# Side-chain choices in a minibinder against a helix-turn-helix protein

The target, a helix-turn-helix domain-containing protein from Phascolarctobacterium: MWLSVGGMGDVMISEKAMLVGNRIKMMRLAKGLRQKHVADMLTISQSNMSNIESGRSGVNIEHLFTLQEIFACSMNDFFVDIEKSADKSSNKGYTVEDLFKIVAKLKG

The starting minibinder, 91 residues long: SSLAERGEMDEEEFKRQLREVAERLAREFIEVGRLKGLSPEEVREVVEEAFSRAAEAVGSVPPEDRLYFLVGLFIRVSAKIRREAERIAAA

Structure prediction before any mutation:
Amino acid sequence: MWLSVGGMGDVMISEKAMLVGNRIKMMRLAKGLRQKHVADMLTISQSNMSNIESGRSGVNIEHLFTLQEIFACSMNDFFVDIEKSADKSSNKGYTVEDLFKIVAKLKG
Amino acid sequence: SSLAERGEMDEEEFKRQLREVAERLAREFIEVGRLKGLSPEEVREVVEEAFSRAAEAVGSVPPEDRLYFLVGLFIRVSAKIRREAERIAAA
């Protein structure tokens, strides 16, 4: 759970980061893509891509959007075995209908 | 950076990535907005305003959950936008 920085010998790898990284690696291999090629498309080093696939580094949302296009997959494919941890009290109510209500206000 | 290596997201990075989600959804929303009489710029402004309000709640999402919060938000809203576009096209 805790990540230690600055002097610790081992950094604990997040289980969620390992699961996401393994999914990315499996999809890359299934598409027959070289790790360097995908790293170049993400504009990161191959070393960083290797860390992402092993779970040593996390991904950001822009990387996932690019990977979704590269692998022609859904965003959910990266997270099939991970429970969503979104706080329902902090993320309620953002639906298409809510966005249309805001738009209707602007149109009058 | 060290945050990317730890897989955790501070509040400033969370807000930045929330804005990226908003921009991606705005692109998906353009066709539905056009059918409702909005320009692409108006769609972008509305989406960013809604997500700016969501960003005020950023502190209530623990750093280790923030990526998954963003993914869940994208998936749910994108699915609703797609259904609305299909409903309009079928009418």

The site is mostly helical. The target's Ile61, Phe65, Met75 and Phe79 offer nonpolar surface, as does its stretch from Val96 to Leu106, while its Lys16, Glu62 and Glu69 offer charges. The starting binder engages the site mainly through helices 1 and 3.

All structures and outcomes here are computed predictions, with no affinity measurements behind them. Mutations are always in the binder, and each design is made from and compared with the running best, initially the starting sequence.

## E5Y and F29I

Q: What follows from a loop tyrosine and an isoleucine in helix 1?

A: The design ranks about level, so neither mutation is kept. Binder Glu5 grazes target Arg56 and Ser57; in the shifted pose, Tyr5 forms a backbone-to-backbone hydrogen bond with target Gly58. The smaller Ile29 loses Phe29's contact with target Val96. Gain and loss may cancel.

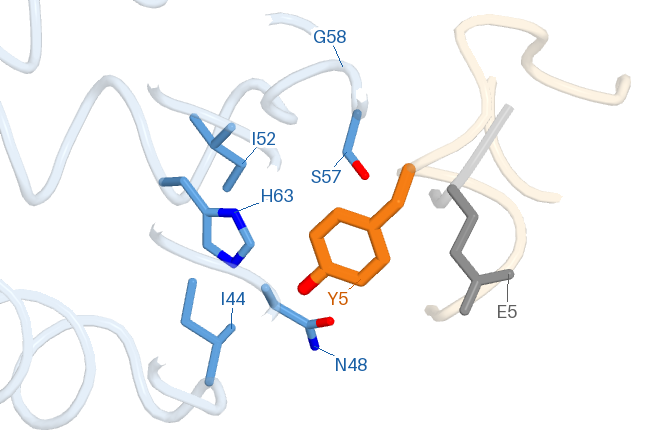
E5Y near target Ser57 and Gly58, with the old side chain gray, the new one orange and target residues blue. Throughout, dashed lines are the polar contacts of just the one model drawn; some don't hold up in repeat predictions, and the text doesn't count them.

## Q17R and A54L

Q: How do larger side chains in helices 1 and 2 fare?

A: They score far below the running best. Binder Gln17 lies against target Asn60 and Ile61 and hydrogen-bonds to the latter's backbone, while Ala54 has no stable contact. Arginine may be too long for that arrangement, but the variant cannot be placed reliably.

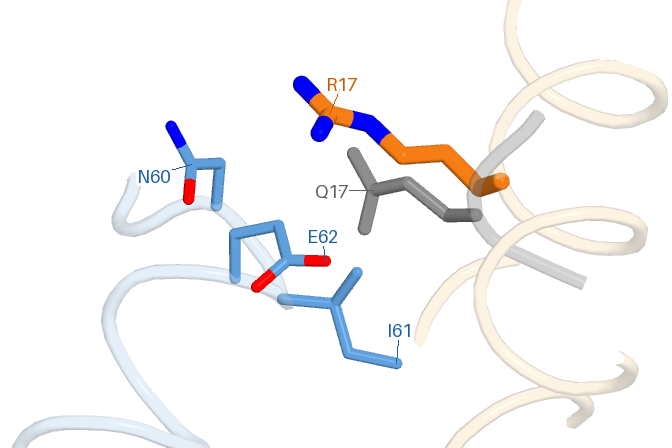
Q17R beside target Asn60, Ile61 and Glu62.

## I81Q and E84I

Q: What if two helix 3 positions trade polar and nonpolar character?

A: The design ranks far worse, and its pose is uncertain. Neither original residue steadily touches the target, so contacts do not explain the drop.

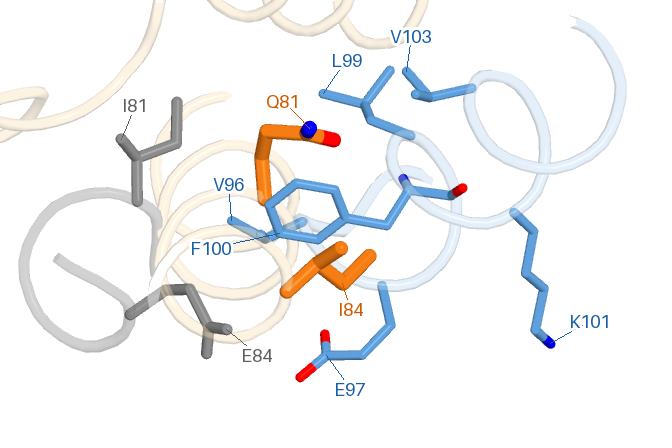
I81Q and E84I near target Val96, Phe100 and Val103.

## R6I and E84I

Q: How does replacing two charged residues with isoleucine compare?

A: It ranks worse, with no dependable placement. Binder Arg6, in a loop, and Glu84, in helix 3, lack regular target partners, leaving the cause unclear.

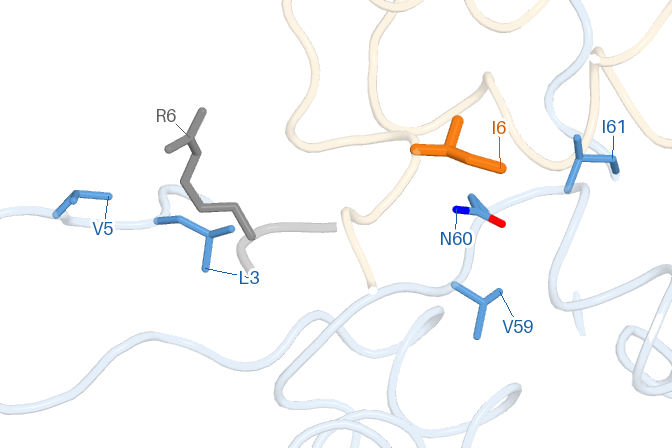
R6I near target Leu3, Val5 and Val59.

## R24H and L67I

Q: What do histidine in helix 1 and isoleucine in helix 3 bring?

A: The pair scores below the running best. Binder Arg24 rests on target Phe65, and Leu67 skims the surface around target Ile61 and Phe79. Shorter reach or altered branching could spoil the fit, though the new contacts are uncertain.

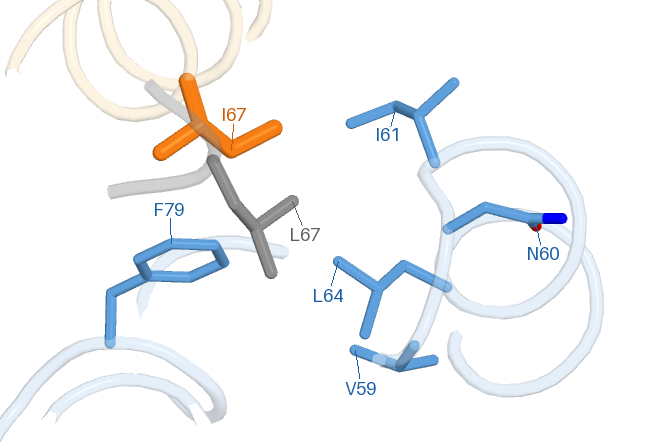
L67I among target Ile61, Leu64 and Phe79.

## A54V and F69L

Q: What happens with more bulk in helix 2 and less in helix 3?

A: The ranking hardly moves, and the start remains the running best. Binder Val54 reaches target Thr95, where alanine has no steady partner, and position 69 trades a faint touch on target Ser90 for one on Thr95. The pose shifts and adds packing elsewhere, so extra contacts need not mean a better design.

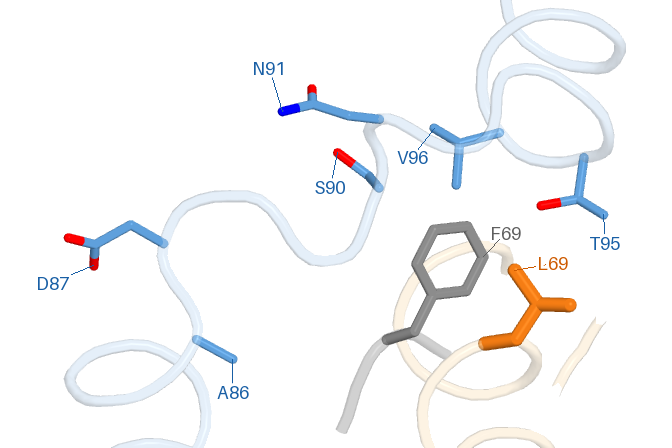
F69L near target Ser90 and Thr95.

## G37W and R76Y

Q: How do aromatic rings fare in a loop and in helix 3?

A: This design ranks worse. Binder Gly37 hydrogen-bonds through its backbone to target Lys107, while Arg76 only brushes target Asn91. The loop may need glycine's flexibility, but there is no trustworthy new pose to confirm it.

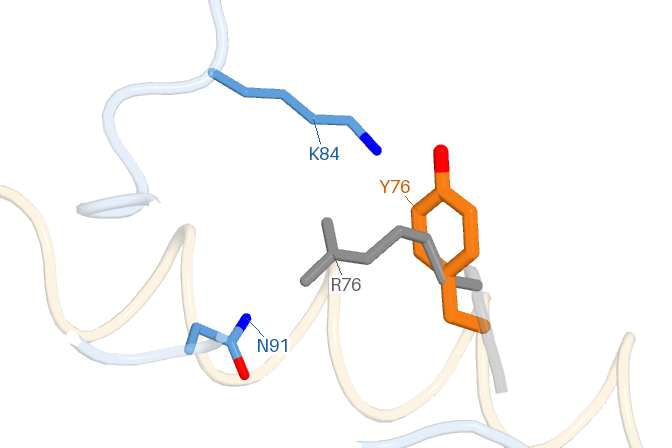
R76Y near target Lys84 and Asn91.

## R6M and Q17E

Q: What comes of a loop methionine and an acid in helix 1?

A: The result scores far below the running best, with its placement unresolved. Binder Arg6 has no lasting contact to lose. Glu17 lacks glutamine's side-chain hydrogen-bond donor and puts negative charge near target Glu62, either of which could hurt.

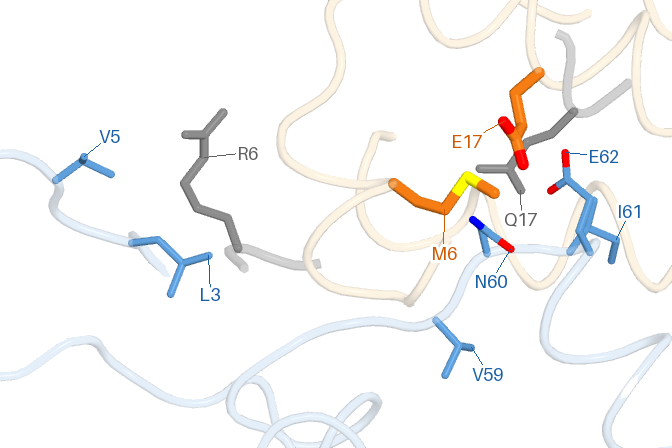
R6M and Q17E with target Val5, Asn60, Ile61 and Glu62.

## L38Y and L73T

Q: What if a loop leucine becomes aromatic and a helix 3 leucine polar?

A: The design ranks far worse and cannot be positioned with confidence. Binder Leu38 leans on target Lys107, and Leu73 grazes target Tyr94. Tyrosine might crowd the loop, or threonine might weaken the helix.

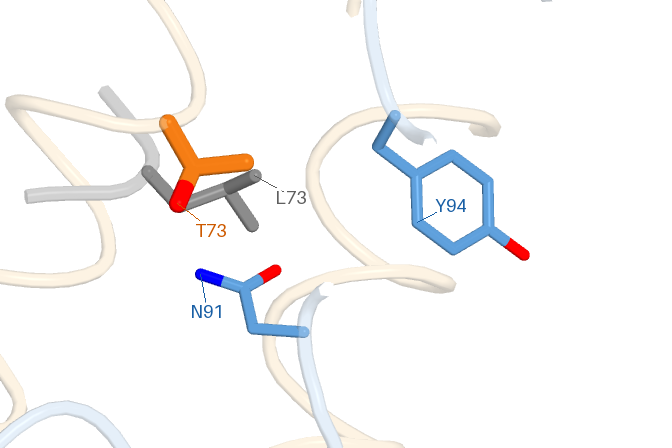
L73T near target Asn91 and Tyr94.

## A57G and F74L

Q: How do smaller residues in helices 2 and 3 compare?

A: They score far below the running best, leaving the pose in doubt. Binder Phe74 sits against target Phe65 and Met75, a space leucine may underfill. Binder Ala57 has no steady contact, but glycine could loosen its helix.

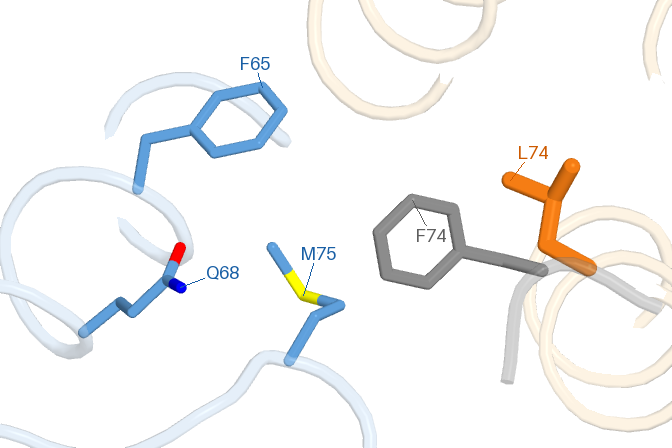
F74L beside target Phe65, Gln68 and Met75.

## F29L and F74W

Q: What if the phenylalanines at these helix 1 and helix 3 positions become leucine and tryptophan?

A: The design ranks far better and becomes the running best. Binder position 29 leaves target Val96 for Val103 and Leu106, good aliphatic partners for leucine. Trp74 keeps target Phe65 and Met75 against a broader ring. As the pose shifts, binder Tyr68 gains target Val20, and binder Val71 gains target Ile82. Better nonpolar fit is a plausible cause, though neither mutation can be credited alone.

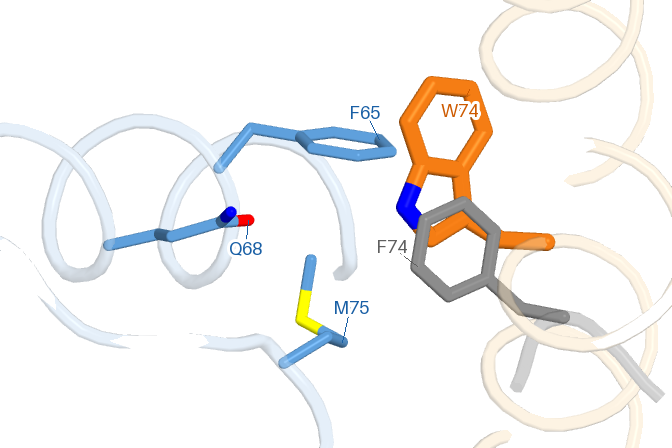
F74W beside target Phe65, Gln68 and Met75.

## V71A and W74Y

Q: What does trimming two nearby side chains in helix 3 do?

A: It scores above the running best, and both mutations are carried forward with Leu29. Binder Ala71 retains valine's contacts with target Met75 and Phe79 but gives up Ile82. Tyr74, like tryptophan, meets target Phe65 and Met75. In the shifted pose, binder Leu67 and Leu70 settle onto target Ile61 as binder Glu20 leaves it. Less bulk may let helix 3 seat more closely.

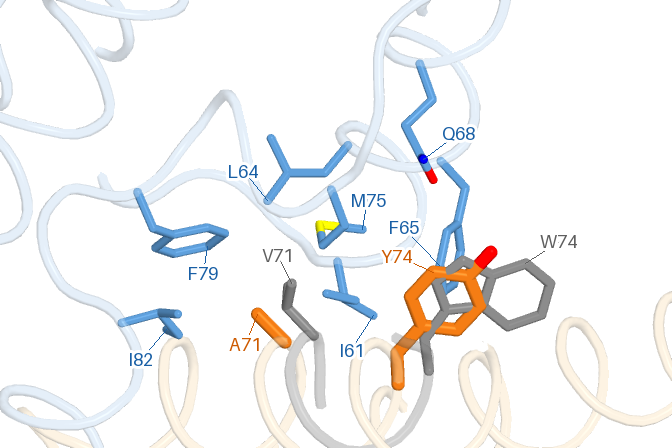
V71A and W74Y with target Phe65, Met75 and Phe79.

## L3K and L38E

Q: How do charges fare in place of two loop leucines?

A: The design ranks worse. Binder position 3 has no steady contact either way, but Glu38 loses leucine's packing against target Leu106, probably because a carboxylate suits that nonpolar partner poorly. The pose also moves: binder Leu73 replaces Ala50 on target Leu99, and binder Ile75 leaves target Ile82.

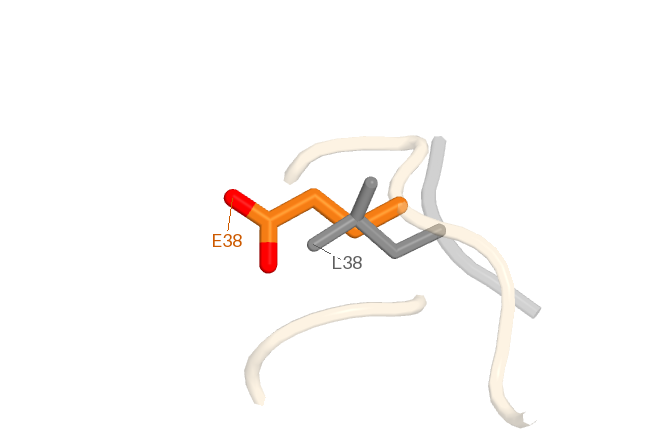
L38E, with no target residue close enough to be drawn.

## R24A and E84N

Q: What follows from removing a charge in each of helices 1 and 3?

A: The pair scores below the running best. Binder Ala24 still touches target Phe65 but cannot keep the salt bridge that Arg24 now makes with target Glu69, a likely cost. Asn84 adds only a glancing touch on target Phe100, and binder Tyr68 and Ile75 lose target Val20 and Ile82, respectively.

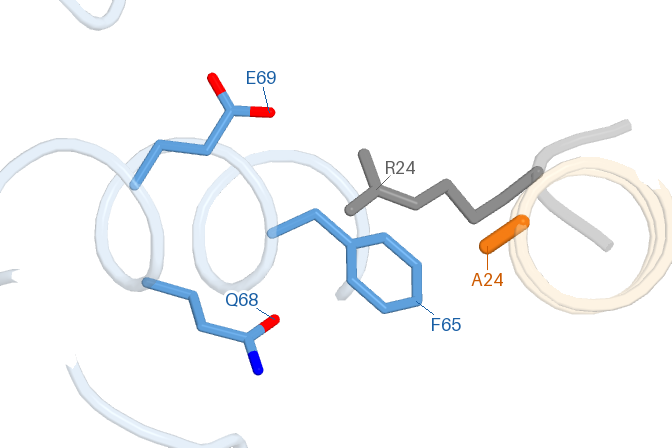
R24A beside target Phe65, Gln68 and Glu69.

## Q17V and R24D

Q: What do valine and aspartate do on helix 1's contact face?

A: They rank far worse, with no reliable pose. Valine cannot reproduce binder Gln17's side-chain hydrogen bonding around target Asn60 and Ile61. Asp24 replaces the salt-bridge partner of target Glu69 with a like charge. Both may contribute.

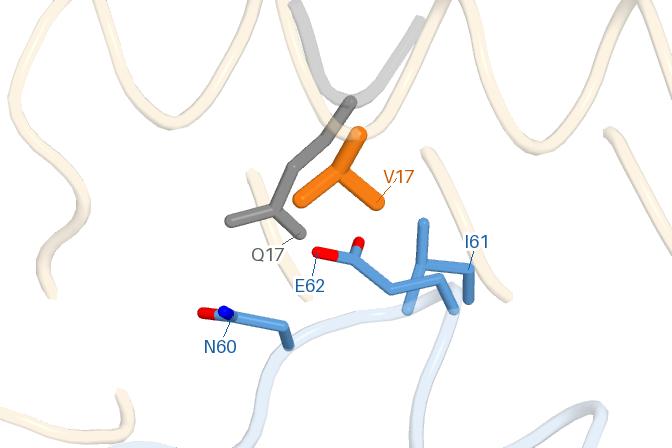
Q17V beside target Asn60, Ile61 and Glu62.

## E64F and L70S

Q: What if helix 3 gains a ring and swaps a leucine for serine?

A: The design ranks worse. Binder Glu64 only brushes target Lys16, whereas Phe64 rests on target Ile13. Ser70, however, scarcely reaches target Ile61, which leucine covers. Binder Glu20 regains that isoleucine, but binder Val77 loses target Val96. The lost nonpolar packing may outweigh the gains.

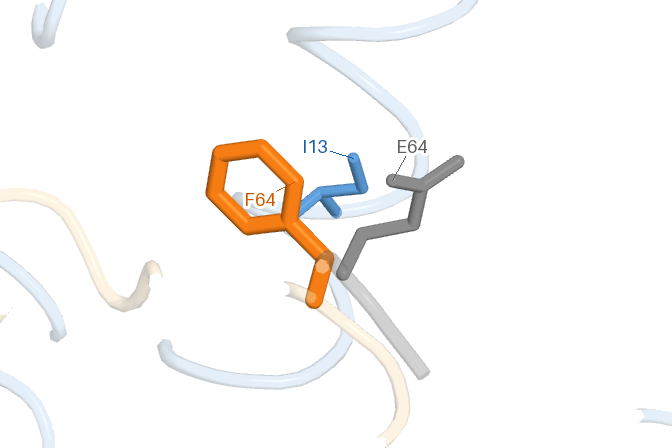
E64F beside target Ile13.

## Q17E and I75D

Q: How do acids fare at interface positions in helices 1 and 3?

A: They score far below the running best. Binder Glu17 keeps glutamine's packing and its bond to target Ile61's backbone, but loses the hydrogen bond to target Asn60. Asp75 hardly reaches target Met75 and Asn76, where isoleucine contacts both and Ile82. The pose shifts, breaking binder Arg16's salt bridge with target Glu62. Negative charge may be ill suited to either position.

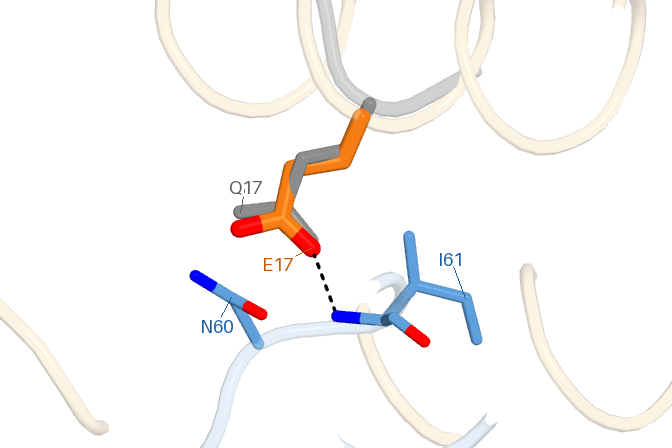
Q17E beside target Asn60 and Ile61.

## L67W and E84Q

Q: What comes of a tryptophan and a glutamine in helix 3?

A: The design ranks far worse. Binder Leu67 contacts target Ile61 and Phe79; Trp67 keeps Phe79 and spreads onto target Lys16, Ala17, Val20 and Gly58. Gln84 merely grazes target Phe100. The pose shifts and binder Tyr68, Leu70 and Ala71 all lose packing, suggesting that the large ring displaces its neighbors.

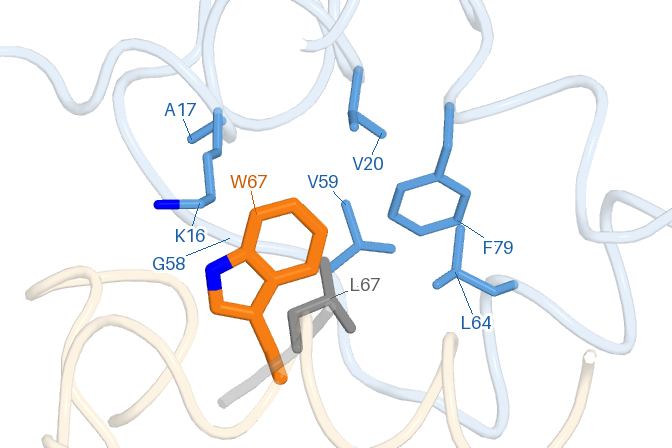
L67W among target Lys16, Val20 and Phe79.

## E64S and L70F

Q: How does helix 3 fare with serine at 64 and phenylalanine at 70?

A: This pair scores far below the running best. Binder Ser64 loses a faint touch on target Lys16, while Phe70 keeps leucine's partner, target Ile61. The binder shifts, its Leu67 gaining target Val59 as its Tyr68 and Ile75 lose target Val20 and Ile82. The ring may be too bulky for the helix to seat as before.

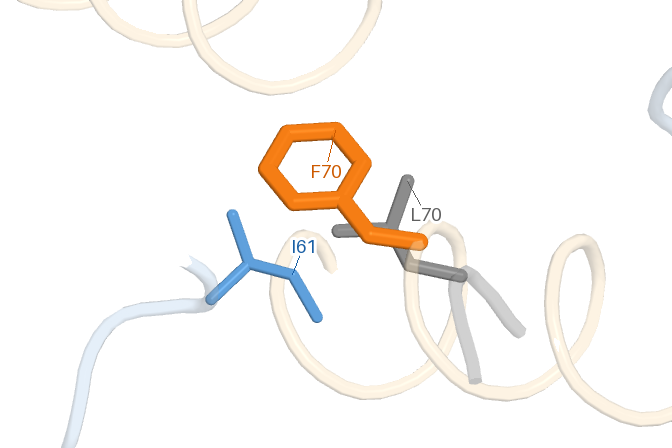
L70F beside target Ile61.

## F29L, V71A and F74Y together

The overall best carries these three changes and ranks far better than the start.

Its sequence: SSLAERGEMDEEEFKRQLREVAERLARELIEVGRLKGLSPEEVREVVEEAFSRAAEAVGSVPPEDRLYFLAGLYIRVSAKIRREAERIAAA

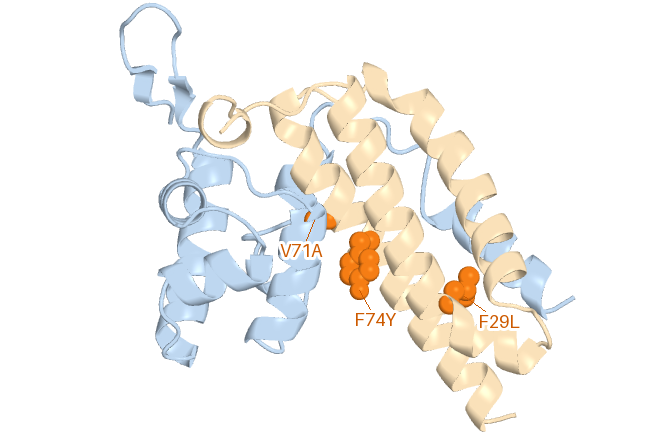
The whole complex, with the target pale blue, the binder pale orange and the side chains of F29L, V71A and F74Y as orange spheres.

## What this target wants

The predictions favor a closely fitted, largely nonpolar face on binder helix 3. Leu67 and Leu70 cover target Ile61, small Ala71 meets target Met75 and Phe79, and aromatic Tyr74 lies against target Phe65 and Met75. Binder Tyr68 and Ile75 extend this face to target Val20 and Ile82, contacts that several lower-ranked designs lose. Binder Leu29 and Leu38 add aliphatic packing against target Val103 and Leu106.

On binder helix 1, the predictions favor neutral Gln17 for hydrogen bonds to target Asn60 and Ile61, and positive Arg16 and Arg24 opposite target Glu62 and Glu69. On helix 3, Asp65 pairs with target Lys16.

Because the mutations come in pairs, single-position lessons remain inferences. The predictions disfavor replacing binder Gln17 or Arg24, placing acids at 38 or 75, putting rings at 67 or 70, shrinking 70 to serine, and removing the ring at 74.